# Editing an antibody Fv against a DUF2283 domain-containing protein

The target, a DUF2283 domain-containing protein from Planctomycetaceae: MKFVRYNDQVAVIVKSGQELLAENPGSDLDNHLGLWFGEVNEAGRPIVYTIPEEHVDAAETVSPIYQH

The starting Fv, numbered sequentially along each chain: VH: QVQLQESGPGLVKPSETLSLTCTVSGGSISSSDYYWGWIRQPPGKGLEWIGSIDYKGTANYNPSLKSRVTISVDTSKNQFSLKMNSMTAADTAVYYCARQWKIRVNTDDNQYIEFVDYWGQGTLVTVSS VL: QSALTQPPSVSGAPGQRVAISCTGSSAYFGDGIFVHWYQQLPRTAPKLLIYGLQRRPSGVPDRFSGSQSGTSASLVITGLQPEDEADYFCQSYENSTKVSVFGTGTKVTVL

Backbone model:
Amino acid sequence: MKFVRYNDQVAVIVKSGQELLAENPGSDLDNHLGLWFGEVNEAGRPIVYTIPEEHVDAAETVSPIYQH
Amino acid sequence: QVQLQESGPGLVKPSETLSLTCTVSGGSISSSDYYWGWIRQPPGKGLEWIGSIDYKGTANYNPSLKSRVTISVDTSKNQFSLKMNSMTAADTAVYYCARQWKIRVNTDDNQYIEFVDYWGQGTLVTVSS
Amino acid sequence: QSALTQPPSVSGAPGQRVAISCTGSSAYFGDGIFVHWYQQLPRTAPKLLIYGLQRRPSGVPDRFSGSQSGTSASLVITGLQPEDEADYFCQSYENSTKVSVFGTGTKVTVL
Repeated sequence: MKFVRYNDQVAVIVKSGQELLAENPGSDLDNHLGLWFGEVNEAGRPIVYTIPEEHVDAAETVSPIYQH
Repeated sequence: QVQLQESGPGLVKPSETLSLTCTVSGGSISSSDYYWGWIRQPPGKGLEWIGSIDYKGTANYNPSLKSRVTISVDTSKNQFSLKMNSMTAADTAVYYCARQWKIRVNTDDNQYIEFVDYWGQGTLVTVSS
Repeated sequence: QSALTQPPSVSGAPGQRVAISCTGSSAYFGDGIFVHWYQQLPRTAPKLLIYGLQRRPSGVPDRFSGSQSGTSASLVITGLQPEDEADYFCQSYENSTKVSVFGTGTKVTVL
């Protein structure tokens, strides 16, 4: 599970830029990430925000072995 | 840090055209993630969205104002502009330029949300009879 | 023309909870269509307070939260502070027309 920080909030990367581009041919989404902040809509489905990679802080993977 | 600054005349005669320019600094206007918008607020009243434009020149307008509004963009100057024809006293307001962030929301129906993440300081435009 | 409608004013004592409603046509509420919230302090430009369902920009305290159900959304302020006395606006975007609309605005008074 890969994590990033955006606006001081941790999100899970659920789509890569390559996956976003494949879903949207001809777009510039290859430099974006699909981020999930744990939110669901009224139907209980994840709300995934497509955020430019340049706007996220470096993903410090929260290592369960702070762990080392 | 992005900054937006309105410039233009603070006084416009009735029936004449308002012309405002917004200068963007600390970031580029050329991005597919943003729309560049104009929003106004009559003194003591609420906010009214006027319209927005992307860096490629595609504009969208408030239907109630569309017949007299033109928004344009000049990427070489990192600026965008508002022209509003046939000004009346009812058009007296603070005019804000704005950066509207467009984020694709990837639920069952792929859609965009747009919200203003950066506002200019605002400029008062008075239409005097 | 139907806008997003908010109560003109709400009030609360320091430490209390206040809620501001925002209602409108179904075009402005739906799956993936969220209401955003702005705070406007006197004589200043508005600033973004909540975007998406309940995302907060950096620096916005967690006592501000948003919710949405049906054709209604709410901004909730818990632990009300004197500096929260301001005007609050909701805003939504309609994808099919690419039109944005602001709510009528709510003045929050801290007693």

Every structure here, and every gain, loss or neutral effect, was computed rather than measured.

## Heavy p.Asp33Gln and light p.Leu53Glu

Our model suggested that heavy p.Asp33Gln with light p.Leu53Glu severely hindered recognition of the target. Heavy Asp33, in CDR-H1, had hydrogen-bonded to target His32. Light Leu53, in CDR-L2, had rested against target Ile47 and made a backbone hydrogen bond to Tyr49. The variant could not be placed reliably. A charge beside the isoleucine may have been costly, but neither edit was isolated.

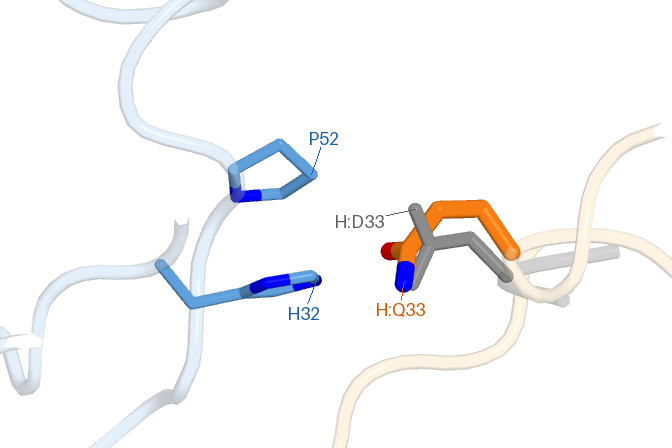
Heavy p.Asp33Gln near target His32 and Pro52, with the old side chain gray, the new one orange and target residues blue. In every panel, a dashed line is a polar contact in that particular model; the text follows the consensus of the predictions, so the two can differ.

## Heavy p.Val105Ser and light p.Gly52Tyr

Consider heavy p.Val105Ser with light p.Gly52Tyr, which greatly worsened predicted binding. Heavy Val105, in CDR-H3, had packed against target Tyr49, which light Gly52 only grazed. No trustworthy complex emerged. Serine may have removed useful nonpolar surface, or the added ring may have crowded the site.

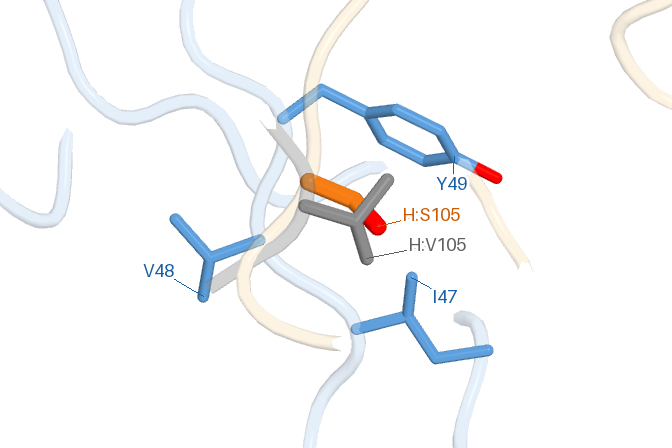
Heavy p.Val105Ser beside target Ile47, Val48 and Tyr49.

## Heavy p.Arg104Tyr

The heavy p.Arg104Tyr edit spared predicted affinity. Like arginine, tyrosine hydrogen-bonded through its backbone to target Thr50, and it added packing against Leu29 and Thr50. Losses elsewhere perhaps offset this: heavy Trp101 left target His55, heavy Ile103 left target Ile51, and light Tyr51 lost its bond to target Asn7.

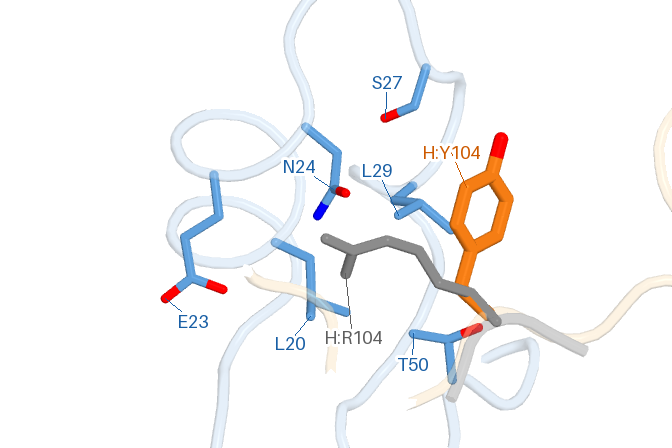
Heavy p.Arg104Tyr among target Leu20, Glu23, Asn24, Ser27, Leu29 and Thr50.

## Heavy p.Trp101Lys and light p.Arg55Gln

The binder with heavy p.Trp101Lys and light p.Arg55Gln was expected to bind about as avidly as the working design. In CDR-H3, lysine replaced packing on target Tyr6 and His55 with a hydrogen bond to Tyr6. In CDR-L2, glutamine lost arginine's bond to target Gln9 and traded the Glu39 salt bridge for a hydrogen bond, while still lying against Phe37, Glu39 and Tyr49. The salt bridge thus seemed dispensable in this pairing.

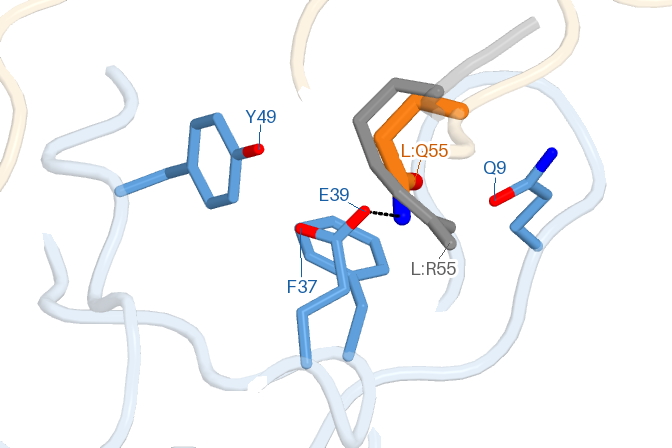
Light p.Arg55Gln with target Gln9, Phe37, Glu39 and Tyr49.

## Heavy p.Thr107Ile and light p.Arg55Tyr

Our model suggested that heavy p.Thr107Ile with light p.Arg55Tyr strongly hindered recognition. Heavy Thr107, in CDR-H3, had no lasting target contact, whereas light Arg55 had engaged target Gln9, Phe37, Glu39 and Tyr49. The variant's placement was too uncertain to interpret. A rigid ring may have fitted poorly where flexible arginine and glutamine had lain, though the isoleucine could also have been responsible.

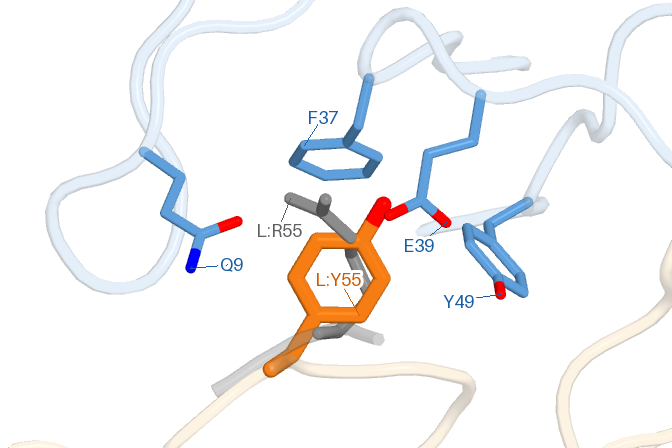
Light p.Arg55Tyr with target Gln9, Phe37, Glu39 and Tyr49.

## Heavy p.Ser32Arg

Consider heavy p.Ser32Arg, which left predicted binding essentially alone. This CDR-H1 edit turned a hydrogen bond to target Asp28 into a salt bridge, while light Tyr51 lost its bond to target Asn7. Charged groups must shed water to pair, which may explain the lack of benefit.

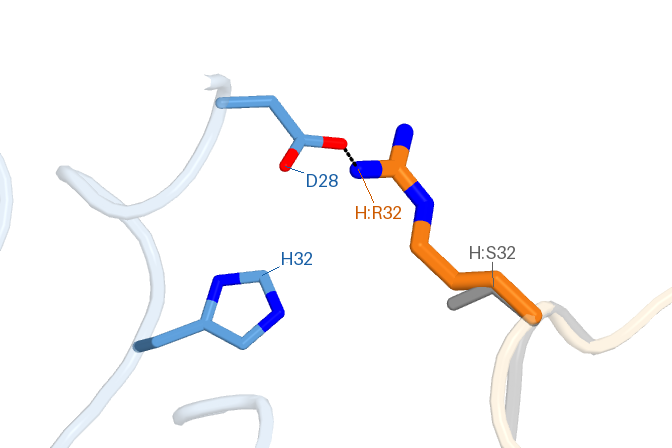
Heavy p.Ser32Arg near target Asp28 and His32, with the old binder laid onto the new pose.

## Heavy p.Asp33Tyr

The heavy p.Asp33Tyr edit had little effect on predicted affinity. Tyrosine gave up the hydrogen bond to target His32, packed against His32, Pro52 and His55, and bonded to Glu54. The broader contact brought no advantage, suggesting a permissive position.

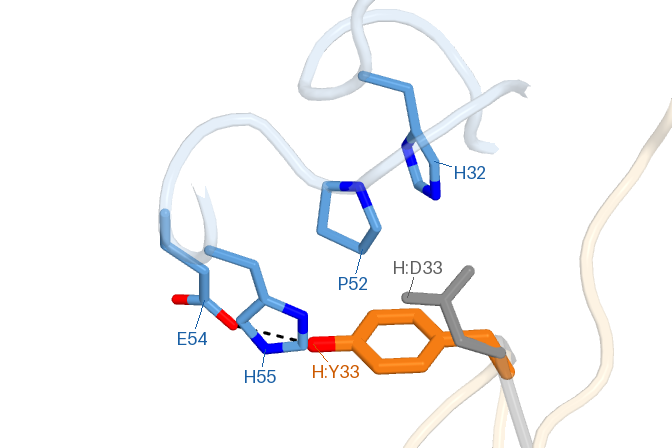
Heavy p.Asp33Tyr with target His32, Pro52, Glu54 and His55.

## Heavy p.Asp33Trp and light p.Gly52Met

The binder with heavy p.Asp33Trp and light p.Gly52Met was expected to bind much as the working design did. Tryptophan exchanged the target His32 hydrogen bond for one to His55 and covered His32, Pro52, Glu54 and His55. Methionine packed on target Tyr49, and light Arg55 settled against target Gln9. However, light Leu53 lost its contacts with target Ile47 and Tyr49, and light Gln54 its backbone bond to target Glu39. Filling the space beside the glycine may have displaced its neighbors.

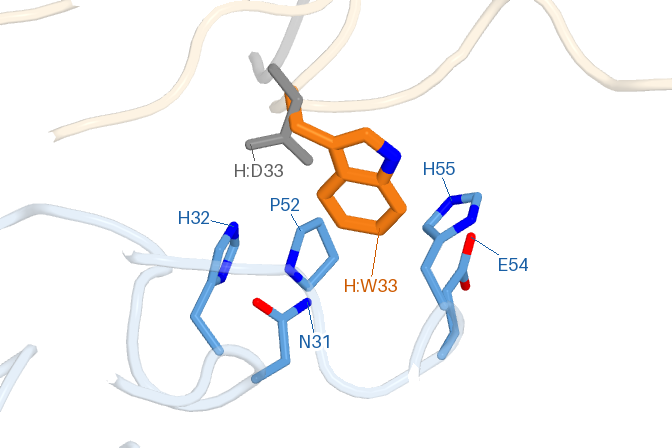
Heavy p.Asp33Trp with target Asn31, His32, Pro52, Glu54 and His55.

## Light p.Ser58Thr

Our model suggested that light p.Ser58Thr did not appreciably affect recognition. Threonine kept this CDR-L2 position's hydrogen bond to target Asp8 and added packing there, while heavy Asp108 came near the like charge of target Glu23. Either small hydroxyl side chain seemed adequate. The starting sequence remained the working design.

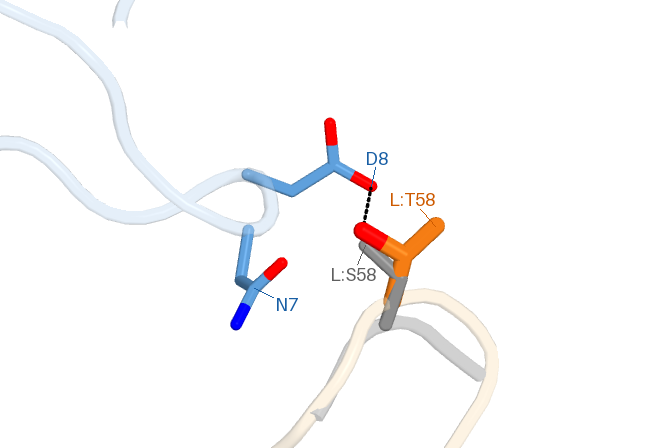
Light p.Ser58Thr beside target Asn7 and Asp8.

## Heavy p.Asn106Ile and light p.Gln54Asn

Consider heavy p.Asn106Ile with light p.Gln54Asn, which improved predicted binding. In CDR-H3, isoleucine preserved the backbone pairing with target Val48 and extended packing from Val48 to Lys15 and Thr50. Beta-branched residues favor extended backbones, so it plausibly suited this target strand. In CDR-L2, the shorter asparagine kept the backbone bond to target Glu39 but no longer packed against it. Their shares of the gain were unresolved, and both edits entered the working design.

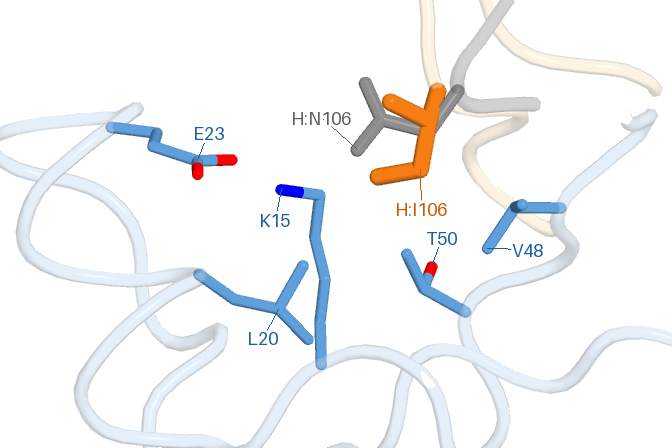
Heavy p.Asn106Ile among target Lys15, Leu20, Glu23, Val48 and Thr50.

## Heavy p.Trp101Tyr and heavy p.Tyr112Trp

The heavy p.Trp101Tyr and p.Tyr112Trp edits, both in CDR-H3, greatly boosted predicted affinity. Heavy Trp101 had lain against target Tyr6, Pro52 and His55, whereas tyrosine concentrated on His55, adding a hydrogen bond to the packing. Heavy Tyr112 had no steady contact, and tryptophan merely brushed target Leu29.

Heavy Asp33 now packed on target Pro52, though near the like charge of Glu54, and heavy Tyr34 packed on target His55. Light Gly70 lost its backbone bond to target Glu42. A better fit around the histidine was one possible cause, but the new tryptophan might also have shaped the loop. Both edits were carried forward.

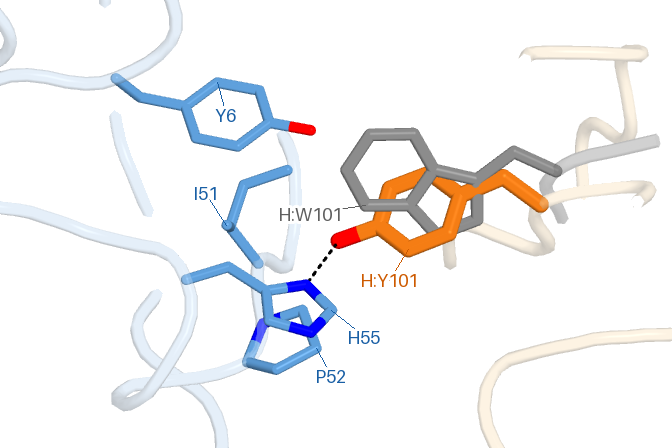
Heavy p.Trp101Tyr with target Tyr6, Ile51, Pro52 and His55.

## Heavy p.Ile106Leu and light p.Gly52Leu

The binder with heavy p.Ile106Leu and light p.Gly52Leu was expected to bind far less avidly than the working design. Heavy Leu106 retained isoleucine's contacts with target Lys15, Val48 and Thr50, and light Leu52 packed on target Tyr49, which glycine had only skimmed. Light Arg55 gained packing on target Gln9. Yet hydrogen bonds present in the working design disappeared: those from heavy Thr107 and Asp108 to target Asn41, and from heavy Thr107 to the target Pro46 backbone. Either leucine may have shifted this part of CDR-H3.

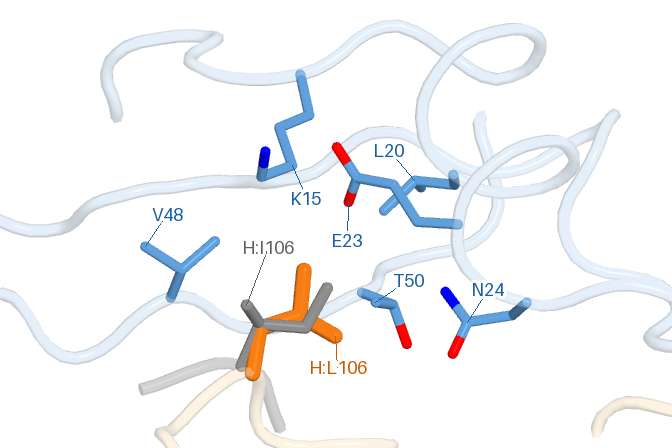
Heavy p.Ile106Leu among target Lys15, Leu20, Glu23, Asn24, Val48 and Thr50.

## Heavy p.Val105Met and light p.Arg55Met

Our model suggested that heavy p.Val105Met with light p.Arg55Met sharply hindered recognition. Heavy Met105 packed on target Tyr49, where valine had lately made only light contact. Light Met55 stayed against target Phe37 and Tyr49 but lost arginine's interactions with Gln9 and Glu39. Heavy Thr107 and Asp108 released target Asn41, and light Tyr51 released target Asn7.

New contacts, from heavy Ile106 to target Leu20 and from the light Arg56 and Gly70 backbones to target Gln9 and Glu42, did not compensate. Since glutamine had been tolerated, light position 55 may have needed a flexible side chain with a polar tip, although it was never edited alone.

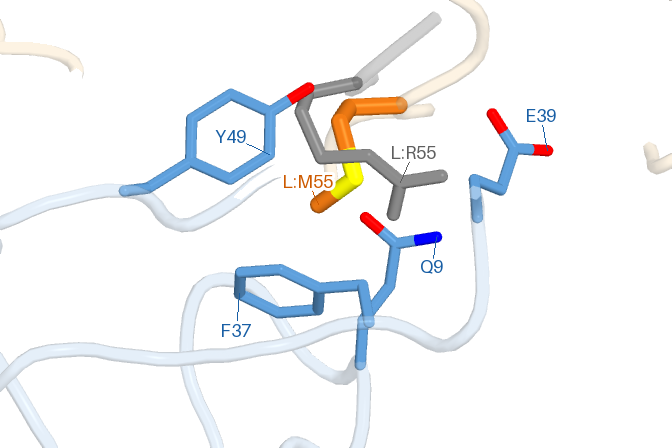
Light p.Arg55Met with target Gln9, Phe37, Glu39 and Tyr49.

## Heavy p.Tyr34Phe and heavy p.Arg104Pro

Consider heavy p.Tyr34Phe with heavy p.Arg104Pro, which markedly worsened predicted binding. In CDR-H1, phenylalanine lost tyrosine's packing on target His55. Proline kept the backbone bonding and packing with target Thr50, but lacked arginine's reach to Asn24 and Leu29.

Heavy Asp33, Tyr101 and Thr107 also lost contacts with target Pro52, His55 and Pro46, respectively, while light Gly70 regained its bond to target Glu42. Either the missing hydroxyl or proline's constrained backbone could have unsettled the interface.

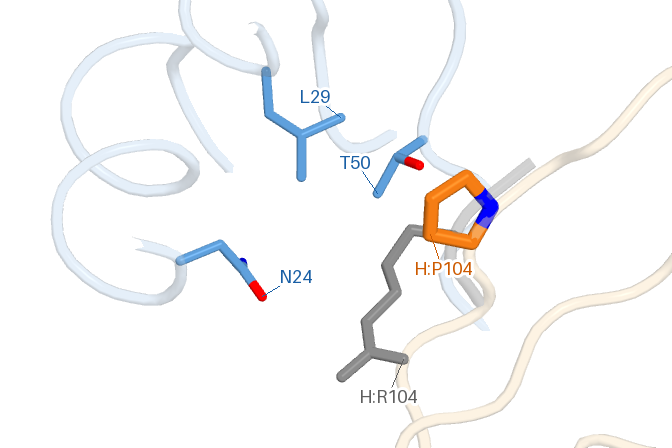
Heavy p.Arg104Pro with target Asn24, Leu29 and Thr50.

## Heavy p.Ser32Gly

The heavy p.Ser32Gly edit left predicted affinity about unchanged. Glycine lost the hydrogen bond to target Asp28 and scarcely touched it. Neither removing this bond nor making it a salt bridge had mattered, so it probably contributed little.

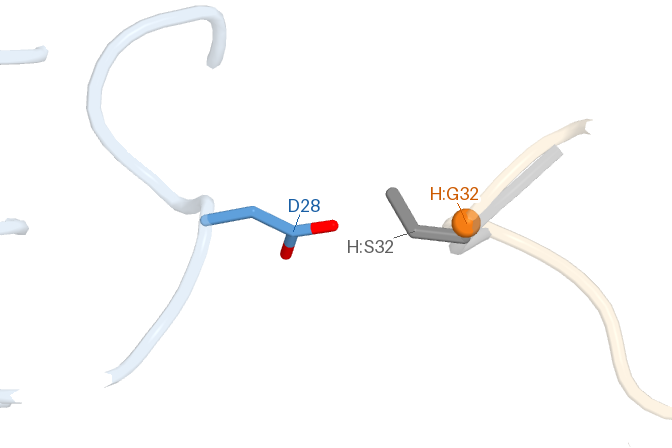
Heavy p.Ser32Gly beside target Asp28.

## Heavy p.Arg104Phe

The binder with heavy p.Arg104Phe was expected to bind more avidly than the working design. Phenylalanine preserved the backbone bonds to target Thr50 and the packing on Leu29 and Thr50, and lay against Asn24 instead of hydrogen-bonding to it. Heavy Tyr34 lost its packing on target His55. A nonpolar ring probably suited this patch better than a charge. Tyrosine had been neutral here, but it carried a hydroxyl and was tried in an earlier working design, so either difference could have mattered. The edit was kept.

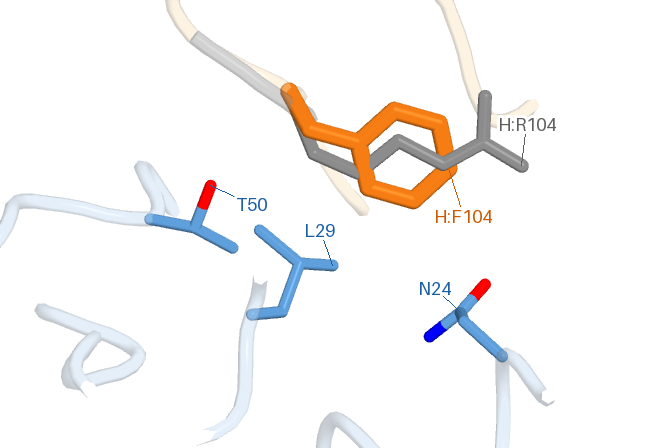
Heavy p.Arg104Phe with target Asn24, Leu29 and Thr50.

## The resulting design and what the predictions favored

The best design carried heavy p.Trp101Tyr, p.Arg104Phe, p.Asn106Ile and p.Tyr112Trp, together with light p.Gln54Asn. It was predicted to bind far better than the start, with a confidently modelled interface.

Its sequence: VH: QVQLQESGPGLVKPSETLSLTCTVSGGSISSSDYYWGWIRQPPGKGLEWIGSIDYKGTANYNPSLKSRVTISVDTSKNQFSLKMNSMTAADTAVYYCARQYKIFVITDDNQWIEFVDYWGQGTLVTVSS VL: QSALTQPPSVSGAPGQRVAISCTGSSAYFGDGIFVHWYQQLPRTAPKLLIYGLNRRPSGVPDRFSGSQSGTSASLVITGLQPEDEADYFCQSYENSTKVSVFGTGTKVTVL

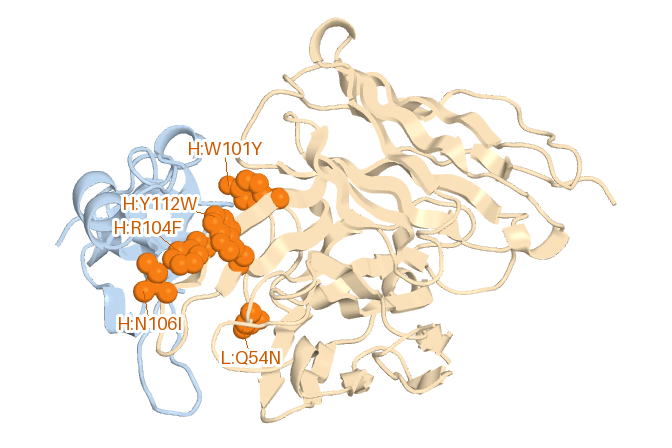
The whole final complex, with the target pale blue, the binder pale orange and side chains differing from the start as orange spheres.

The predictions favored a CDR-H3 whose backbone paired with target Val48 and Thr50, flanked by nonpolar side chains. These were phenylalanine at heavy 104 against target Leu29, isoleucine at heavy 106 against target Lys15 and Thr50, and heavy Ile103, Val105 and Ile113 around target Tyr49. Heavy Tyr101, introduced with Trp112, offered target His55 both a ring and a hydrogen bond. Polar heavy Thr107 and Asp108 engaged target Asn41, with the aspartate also pairing with Arg45.

On the light chain, the favored arrangement put nonpolar Phe34 and Leu53 against target Ile47, and a flexible, polar-tipped residue at 55 across target Phe37, Glu39 and Tyr49. Extra contacts at heavy 32, heavy 33 or light 58 brought no predicted benefit.

The predictions argued for caution with a charge at light 53, tyrosine or methionine at light 55, tyrosine or leucine at light 52, proline at heavy 104, and replacement of heavy Tyr34, Val105 or Thr107. Each of these warnings came from paired edits, so none established a single culprit.